Interviewer: The target is a GIY-YIG domain-containing protein, possibly just one domain of it: MKPTGTHNYFVYILTNKNKTVLYVGVTEDLKERLYYHQNPISEHNRIPFTTKYACYYLVYFERFEDVSQAIDREKQIKKWSRTKKESLINATNPEWRFLNDEI

The starting nanobody, numbered sequentially rather than by an antibody scheme, is: QVQLVESGGGLVQPGGRLRLSCAASGFTYNIQKMQWYRQSPGTERELVAAINLVLNKIDYGDSVKGRFTISRDNAKTTVYLEMNSLKPEDTATYYCSALVDGTEYWGRGTQVTVSS

In silico complex, binder last:
């Protein structure tokens, strides 16, 4: 069990190859989560959003020590318009580089 | 509310050194980018140094490359500018800025004067 405030929690944004769809998520292990987005283990009658839209490419992330702050932030960003999510990405990653191999 | 406070400015002789600090407070979420700008009377604000806190990338203005170094405190939202080999041309008000969720915040500035 990890002590509170020493954990790594990530709020992140994925896109598809053509950058037309955005997915917002939260996790305590970003590398592992990205792997499972690309390699889903799902029931026949359920297709995850990221699989349905091939939304595998990381374009933004934020680190938190506090899980409650990460969850609140993820909820906040999910409610934003596409334009506001794009502004967040553009401000730090204007080329929309896929950051998967850089984490 | 987000607040940025610069410190460390002053009077120094040519060839001297200064270390500027920018302390950020009042943030609910992570700062995405922090920057140092400078401005002399009658001129435009000039980018001195920037640190992209998402990608961990650093950029410098051409006039300060090799002489100035931007850095951050891992435990705090404080950003530093180490200024070496100072020249009279570096005389300016130095401003810290922070980008948070599409809004750019500015400090009040700190004066740096390089003179004999």
């Amino acid at each position: 069990m990890k002590p509170t405030g020493t954990h790594n929690y990530f709020v992140y944004i994925l896109t598809n190859k053509n950058k037309t769809v955005l997915y917002v998520g939260v996790t305590e292990d970003l590398k592992e989560r990205l792997y499972y987005h690309q390699n889903p283990i799902s029931e026949h009658n359920r297709i995850p959003f990221t699989t349905k839209y091939a939304c595998y490419y990381l374009v933004y992330f934020e680190r938190f020590e506090d899980v409650s702050q990460a969850i609140d932030r993820e909820k906040q960003i999910k409610k934003w318009s596409r334009t506001k999510k794009e502004s967040l990405i553009n401000a730090t990653n204007p080329e929309w580089r896929f950051l998967n191999d850089e984490i | 509310q987000v607040q940025l406070v610069e410190s460390g400015g002053g009077l120094v002789q040519p060839g001297g050194r200064l270390r500027l600090s920018c302390a950020a407070s009042g943030f609910t979420y992570n700062i995405q980018k922090m920057q140092w700008y400078r401005q002399s009377p009658g001129t435009e604000r000039e980018l001195v140094a920037a640190i992209n806190l998402v990608l961990n990338k650093i950029d410098y203005g051409d006039s300060v490359k090799g002489r100035f170094t931007i850095s951050r405190d891992n435990a705090k939202t404080t950003v530093y500018l180490e200024m070496n080999s100072l020249k009279p041309e570096d005389t300016a008000t130095y401003y810290c800025s922070a980008l948070v969720d599409g809004t750019e915040y500015w400090g009040r500035g700190t004066q740096v004067t390089v003179s004999s």

How does it sit?

Designer: All structures and binding effects here are computed, with no experimental measurements behind them. The binder's CDR1 lies across a target strand and neighboring helices, CDR2 meets the region around target T92, and CDR3 reaches target R73 and W80.

Interviewer: What happens with N30I and D101P?

Designer: The modelled interface deteriorates sharply, leaving no reliable pose. In the parent sequence, CDR1's N30 hydrogen-bonds to the backbone of target R63, while CDR3's D101 forms a salt bridge with target R73 and touches W80. Neither replacement offers those polar interactions, so either could be responsible.

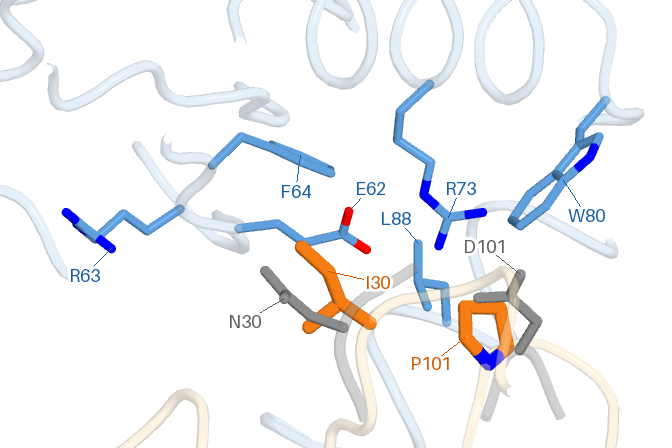
N30I and D101P overlaid on the earlier pose near target R63, R73 and W80, with old side chains gray, new ones orange and target residues blue. In every panel, a dashed line is a polar contact in that particular model; only those that persist from model to model count as bonds in the text.

Interviewer: And Y29G?

Designer: It is predicted to weaken binding greatly, and its placement is uncertain. CDR1's Y29 rests against target F64, R73 and Q76. Glycine removes the ring, probably costing a broad contact surface.

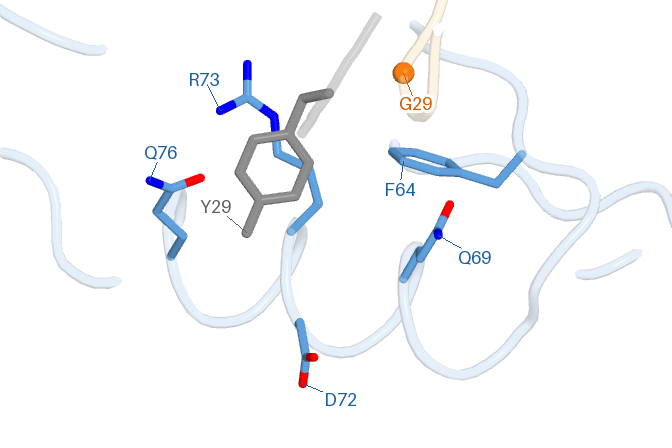
Y29G beside target F64, R73 and Q76.

Interviewer: What about N52S with L55I, both in CDR2?

Designer: This variant scores below the parent sequence and has no dependable pose. N52 hydrogen-bonds to the backbone of target T92, and L55 touches target N93 and L99. Serine's shorter reach or isoleucine's different branching might disturb that fit.

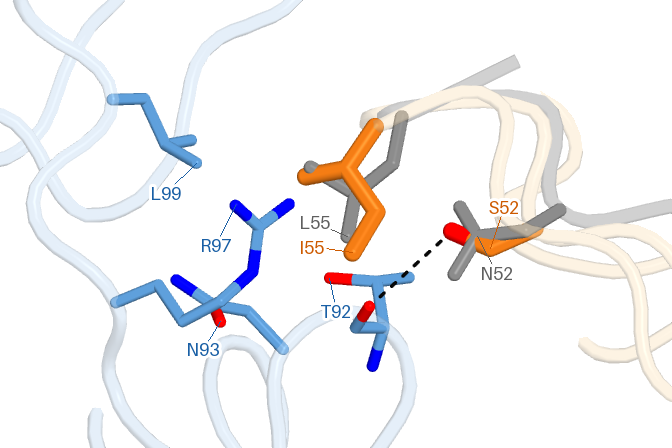
N52S and L55I near target T92, N93 and L99.

Interviewer: What does L99T do in the binder's CDR3?

Designer: It is predicted to boost binding substantially, and it becomes the parent sequence. Leucine only grazes target A91, whereas threonine settles against it, and binder K33 gains a hydrogen bond to that alanine's backbone. Binder L55 leaves target N93, and binder D101 no longer sits close to the like-charged target E62. The smaller side chain may allow better seating.

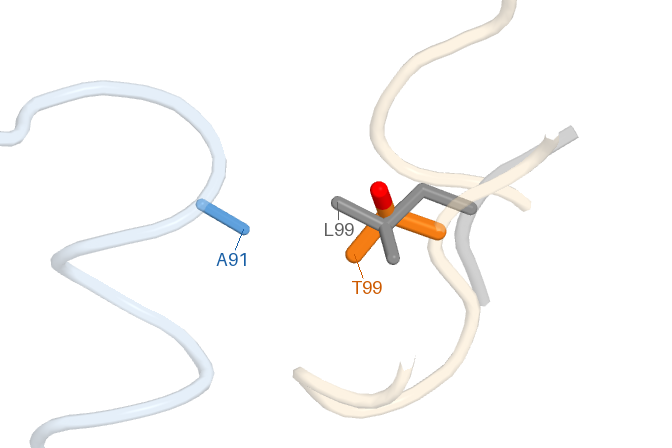
Binder L99T beside target A91.

Interviewer: How about Y29S with V54T?

Designer: This variant scores far below the new parent sequence. Y29 covers target F64, Q69, R73 and Q76, but serine merely brushes R73. In CDR2, threonine keeps valine's contact with target T92 but loses Y60 and F61. Binder Q32 trades target Y60 for a hydrogen bond to L88's backbone, and binder K57 gains a salt bridge with target E102. Those gains apparently cannot replace the lost packing.

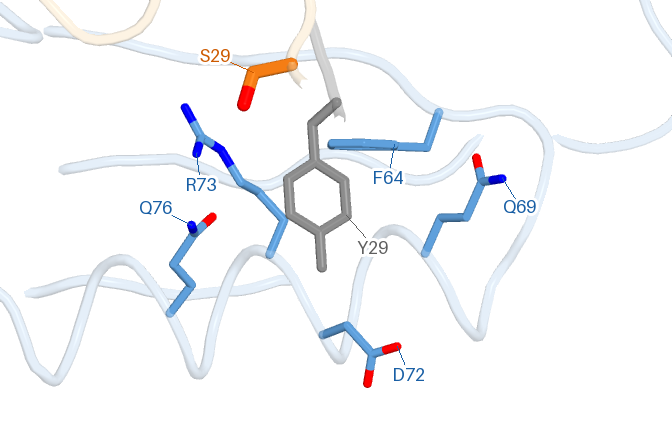
Y29S with target F64, Q69, R73 and Q76.

Interviewer: And Q32R with N52Q?

Designer: Expect a much weaker binder, with no trustworthy predicted pose. CDR1's Q32 hydrogen-bonds to target Y60 and nestles against L88 and T92, while binder N52 bonds to T92's backbone. Both replacements are longer and could crowd this shared patch.

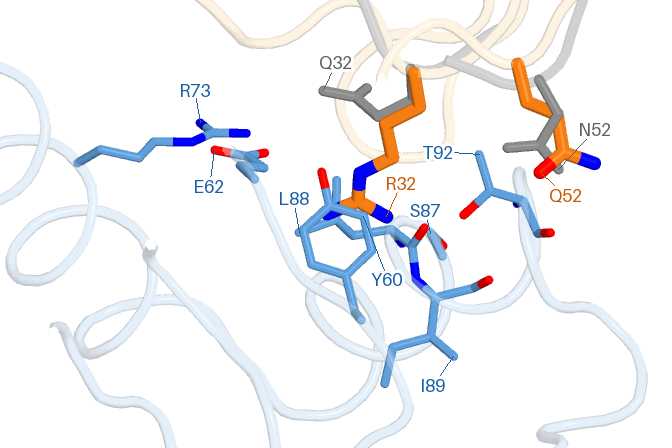
Q32R and N52Q overlaid on the earlier pose near target Y60, L88 and T92.

Interviewer: What about N52S alone?

Designer: Predicted binding is essentially unchanged, and the parent sequence stays. Serine still touches target T92 without the hydrogen bond, while binder L55 shifts from target L99 to F61 and E102. That bond looks dispensable, which casts suspicion on L55I in the earlier pair, although the parent sequence differed then.

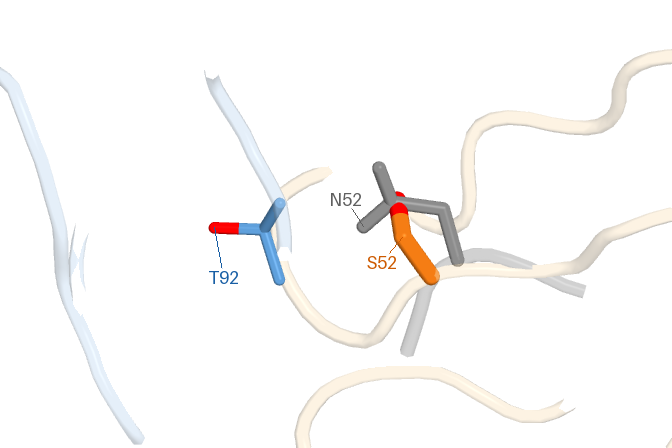
N52S beside target T92.

Interviewer: How do Y29F and Q32N fare?

Designer: The modelled interface deteriorates badly, and no clear pose emerges. Phenylalanine keeps the ring but drops the hydroxyl, and asparagine may be too short to reach target Y60. Their effects cannot be separated.

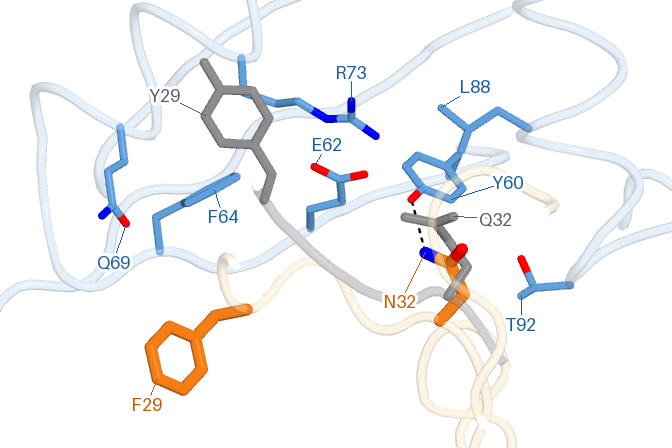
Y29F and Q32N near target Y60, F64, R73 and L88.

Interviewer: And L55R with K57F, in CDR2?

Designer: They are predicted to diminish binding considerably. R55 keeps leucine's contact with target L99, adds N93 and forms a salt bridge with E102, but it also approaches the positive R97. Neither residue at binder position 57 makes lasting contact. Binder N30 regains its bond to target R63's backbone, while binder D101 nears target E62 again. Charge repulsion may outweigh the gains.

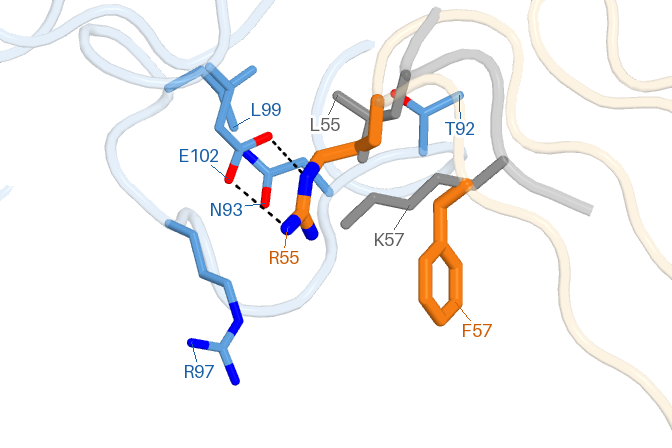
L55R and K57F near target R97, L99 and E102.

Interviewer: What about Y29F with Q32L?

Designer: The pair scores far below the parent sequence. F29 keeps target F64, R73 and Q76 but loses Q69. L32 touches target Y60 and E62, giving up the hydrogen bond and the contacts with L88 and T92. Losing glutamine's amide is a plausible cause, though the missing tyrosine hydroxyl may also matter.

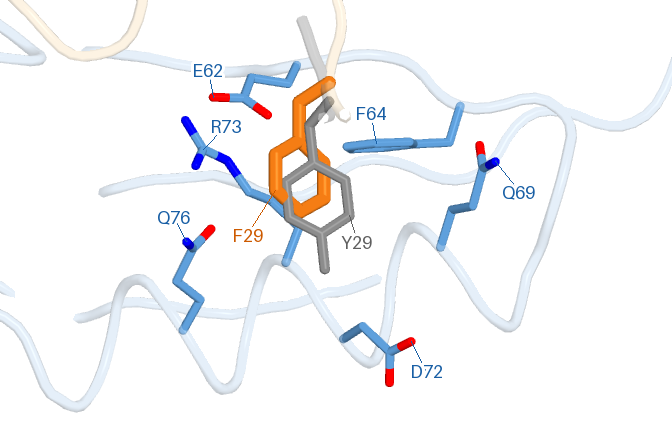
Y29F with target F64, Q69, R73 and Q76.

Interviewer: And L55D with D101A?

Designer: Predicted binding weakens drastically, and the binder cannot be placed reliably. Aspartate puts a charge where leucine meets the hydrophobic target L99, and alanine cannot form a salt bridge with target R73. Either could be costly.

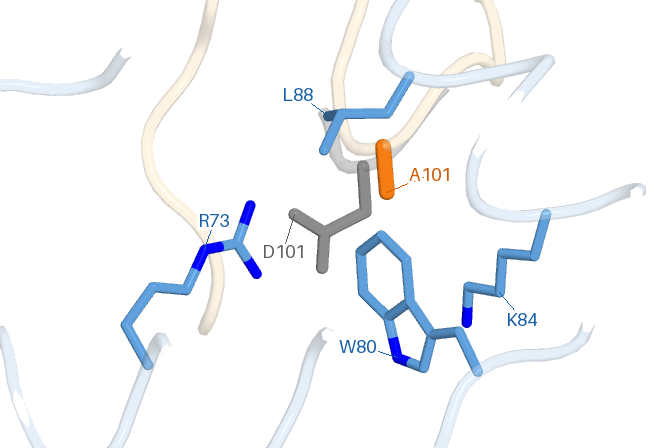
D101A overlaid on the earlier pose near target R73 and W80.

Interviewer: How about N30E with N52K?

Designer: This is expected to be a far weaker binder, without a convincing pose. N30 only skims target E62, R63 and F64, so glutamate might be repelled by E62. Lysine brings length and charge to the contact with target T92.

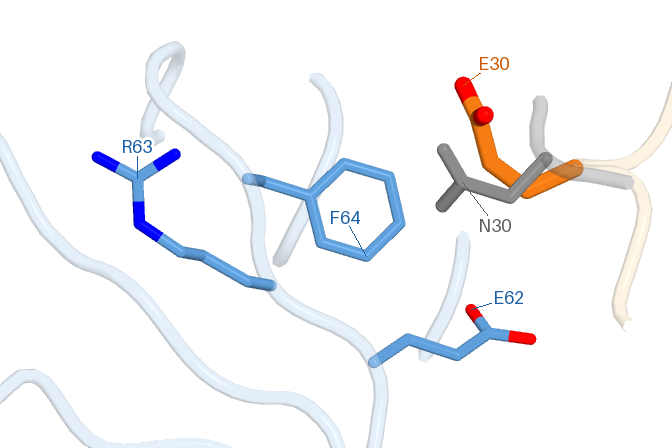
N30E overlaid on the earlier pose near target E62, R63 and F64.

Interviewer: What does D101Y do?

Designer: The modelled interface deteriorates severely, with the binding mode unresolved. A small acid paired with target R73 beside W80 becomes a large neutral ring. Lost charge, added bulk or both could explain it.

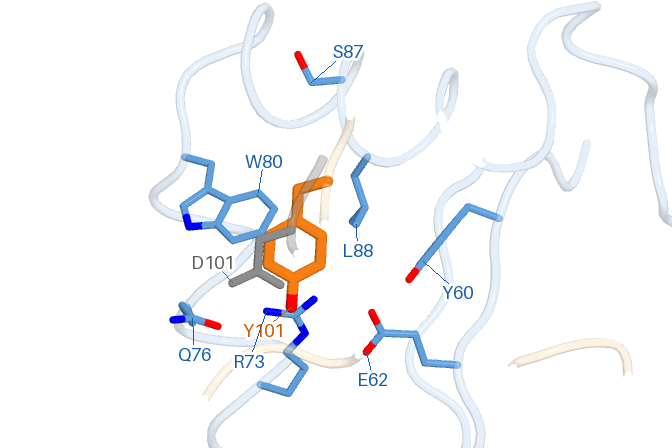
D101Y overlaid on the earlier pose near target R73 and W80.

Interviewer: And L55P?

Designer: It scores far below the parent sequence and yields no credible pose. Proline may fall short of target L99, and its constrained backbone could distort CDR2.

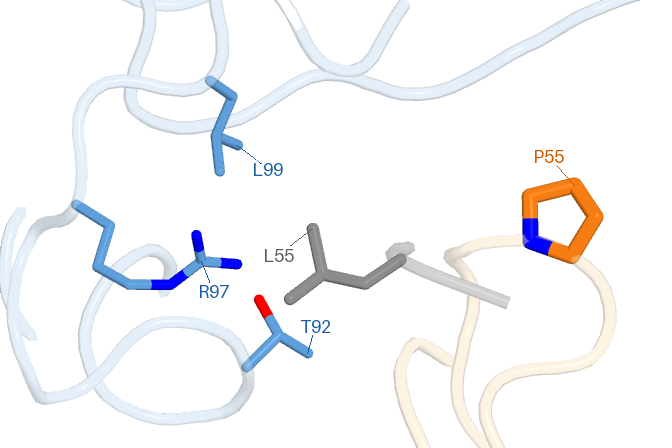
L55P overlaid on the earlier pose near target R97 and L99.

Interviewer: What about Y29Q with D101W?

Designer: They are predicted to diminish binding greatly, leaving the pose in doubt. One removes the ring beside target F64 and the other the acid facing target R73, so both of these contacts with that arginine probably suffer.

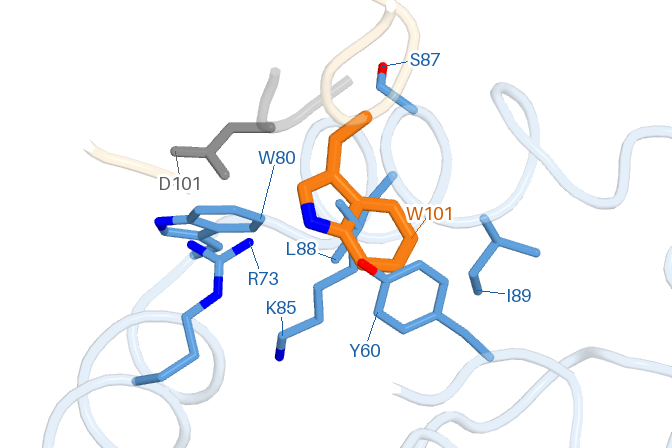
D101W overlaid on the earlier pose near target R73 and W80.

Interviewer: How do V54I and T103D fare?

Designer: They are predicted to strengthen binding, and this variant becomes the parent sequence. In CDR3, T103 has no persistent contact, whereas D103 forms a salt bridge with target K84. I54 keeps target Y60 and T92 but loses F61, which binder L55 picks up. The salt bridge is an appealing explanation, but neither mutation is isolated.

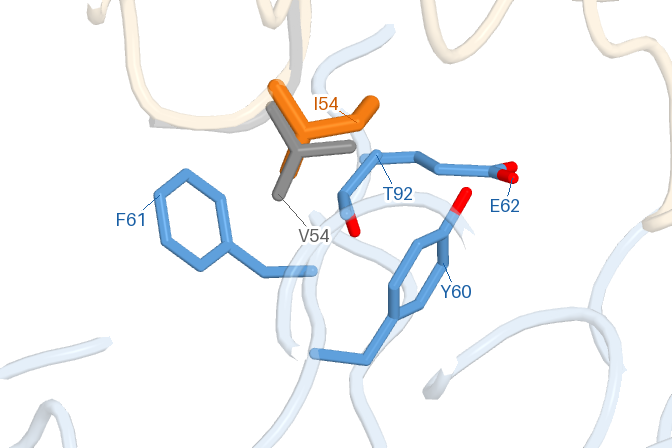
V54I with target Y60, F61 and T92.

Interviewer: What does Y29G do in this background?

Designer: The modelled interface deteriorates sharply. Tyrosine touches target F64, Q69 and R73, while glycine holds none of them. Binder Q32 also loses its hydrogen bond to target Y60, and binder L55 leaves target F61, suggesting that the ring steadies the wider interface.

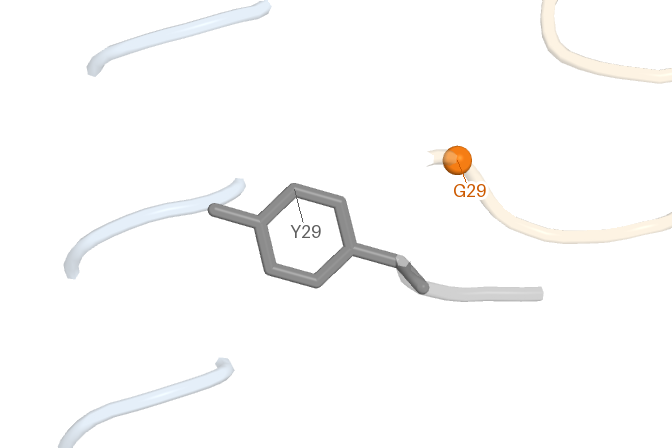
Y29G with the earlier binder overlaid on the new pose, and no target residue near enough to draw.

Interviewer: And Y29G with I54V?

Designer: This variant also scores far below the parent sequence. Glycine again loses the tyrosine's contacts, while valine keeps target Y60 and T92. Binder L55 leaves target F61, and binder K57 is no longer close to the like-charged target R97. Y29G alone suffices for a large drop, so this says little about valine.

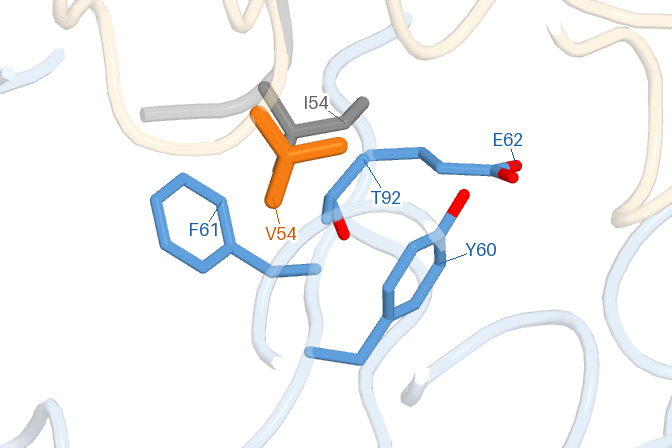
I54V with target Y60, F61 and T92.

Interviewer: Which design comes out best overall?

Designer: The one carrying V54I, L99T and T103D scores far above the start, with a confidently predicted interface: QVQLVESGGGLVQPGGRLRLSCAASGFTYNIQKMQWYRQSPGTERELVAAINLILNKIDYGDSVKGRFTISRDNAKTTVYLEMNSLKPEDTATYYCSATVDGDEYWGRGTQVTVSS

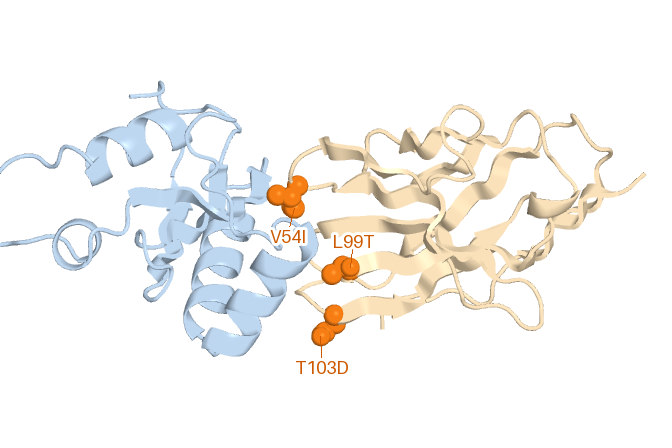
The final complex, with the target pale blue, the binder pale orange and the changed side chains as orange spheres.

Interviewer: What does this target want from a binder?

Designer: In CDR1, the predictions favor tyrosine at 29 against target F64, Q69 and R73, and glutamine at 32 bonding to target Y60, though mutations at 32 always come in pairs. Binder N30 and K33 add hydrogen bonds to target E62 and A91's backbone.

In CDR2, they favor asparagine or serine at 52 beside target T92, a branched hydrophobic residue at 54 against target Y60, and leucine at 55 against target F61 and L99.

In CDR3, they favor the compact threonine at 99 against target A91, with aspartates at 101 and 103 facing target R73 and K84.

They argue against removing the ring at 29, putting proline at 55 or replacing the acid at 101 with a bulky aromatic. Charge at 55 and longer side chains at 52 also look unfavorable, but that evidence comes only from paired mutations.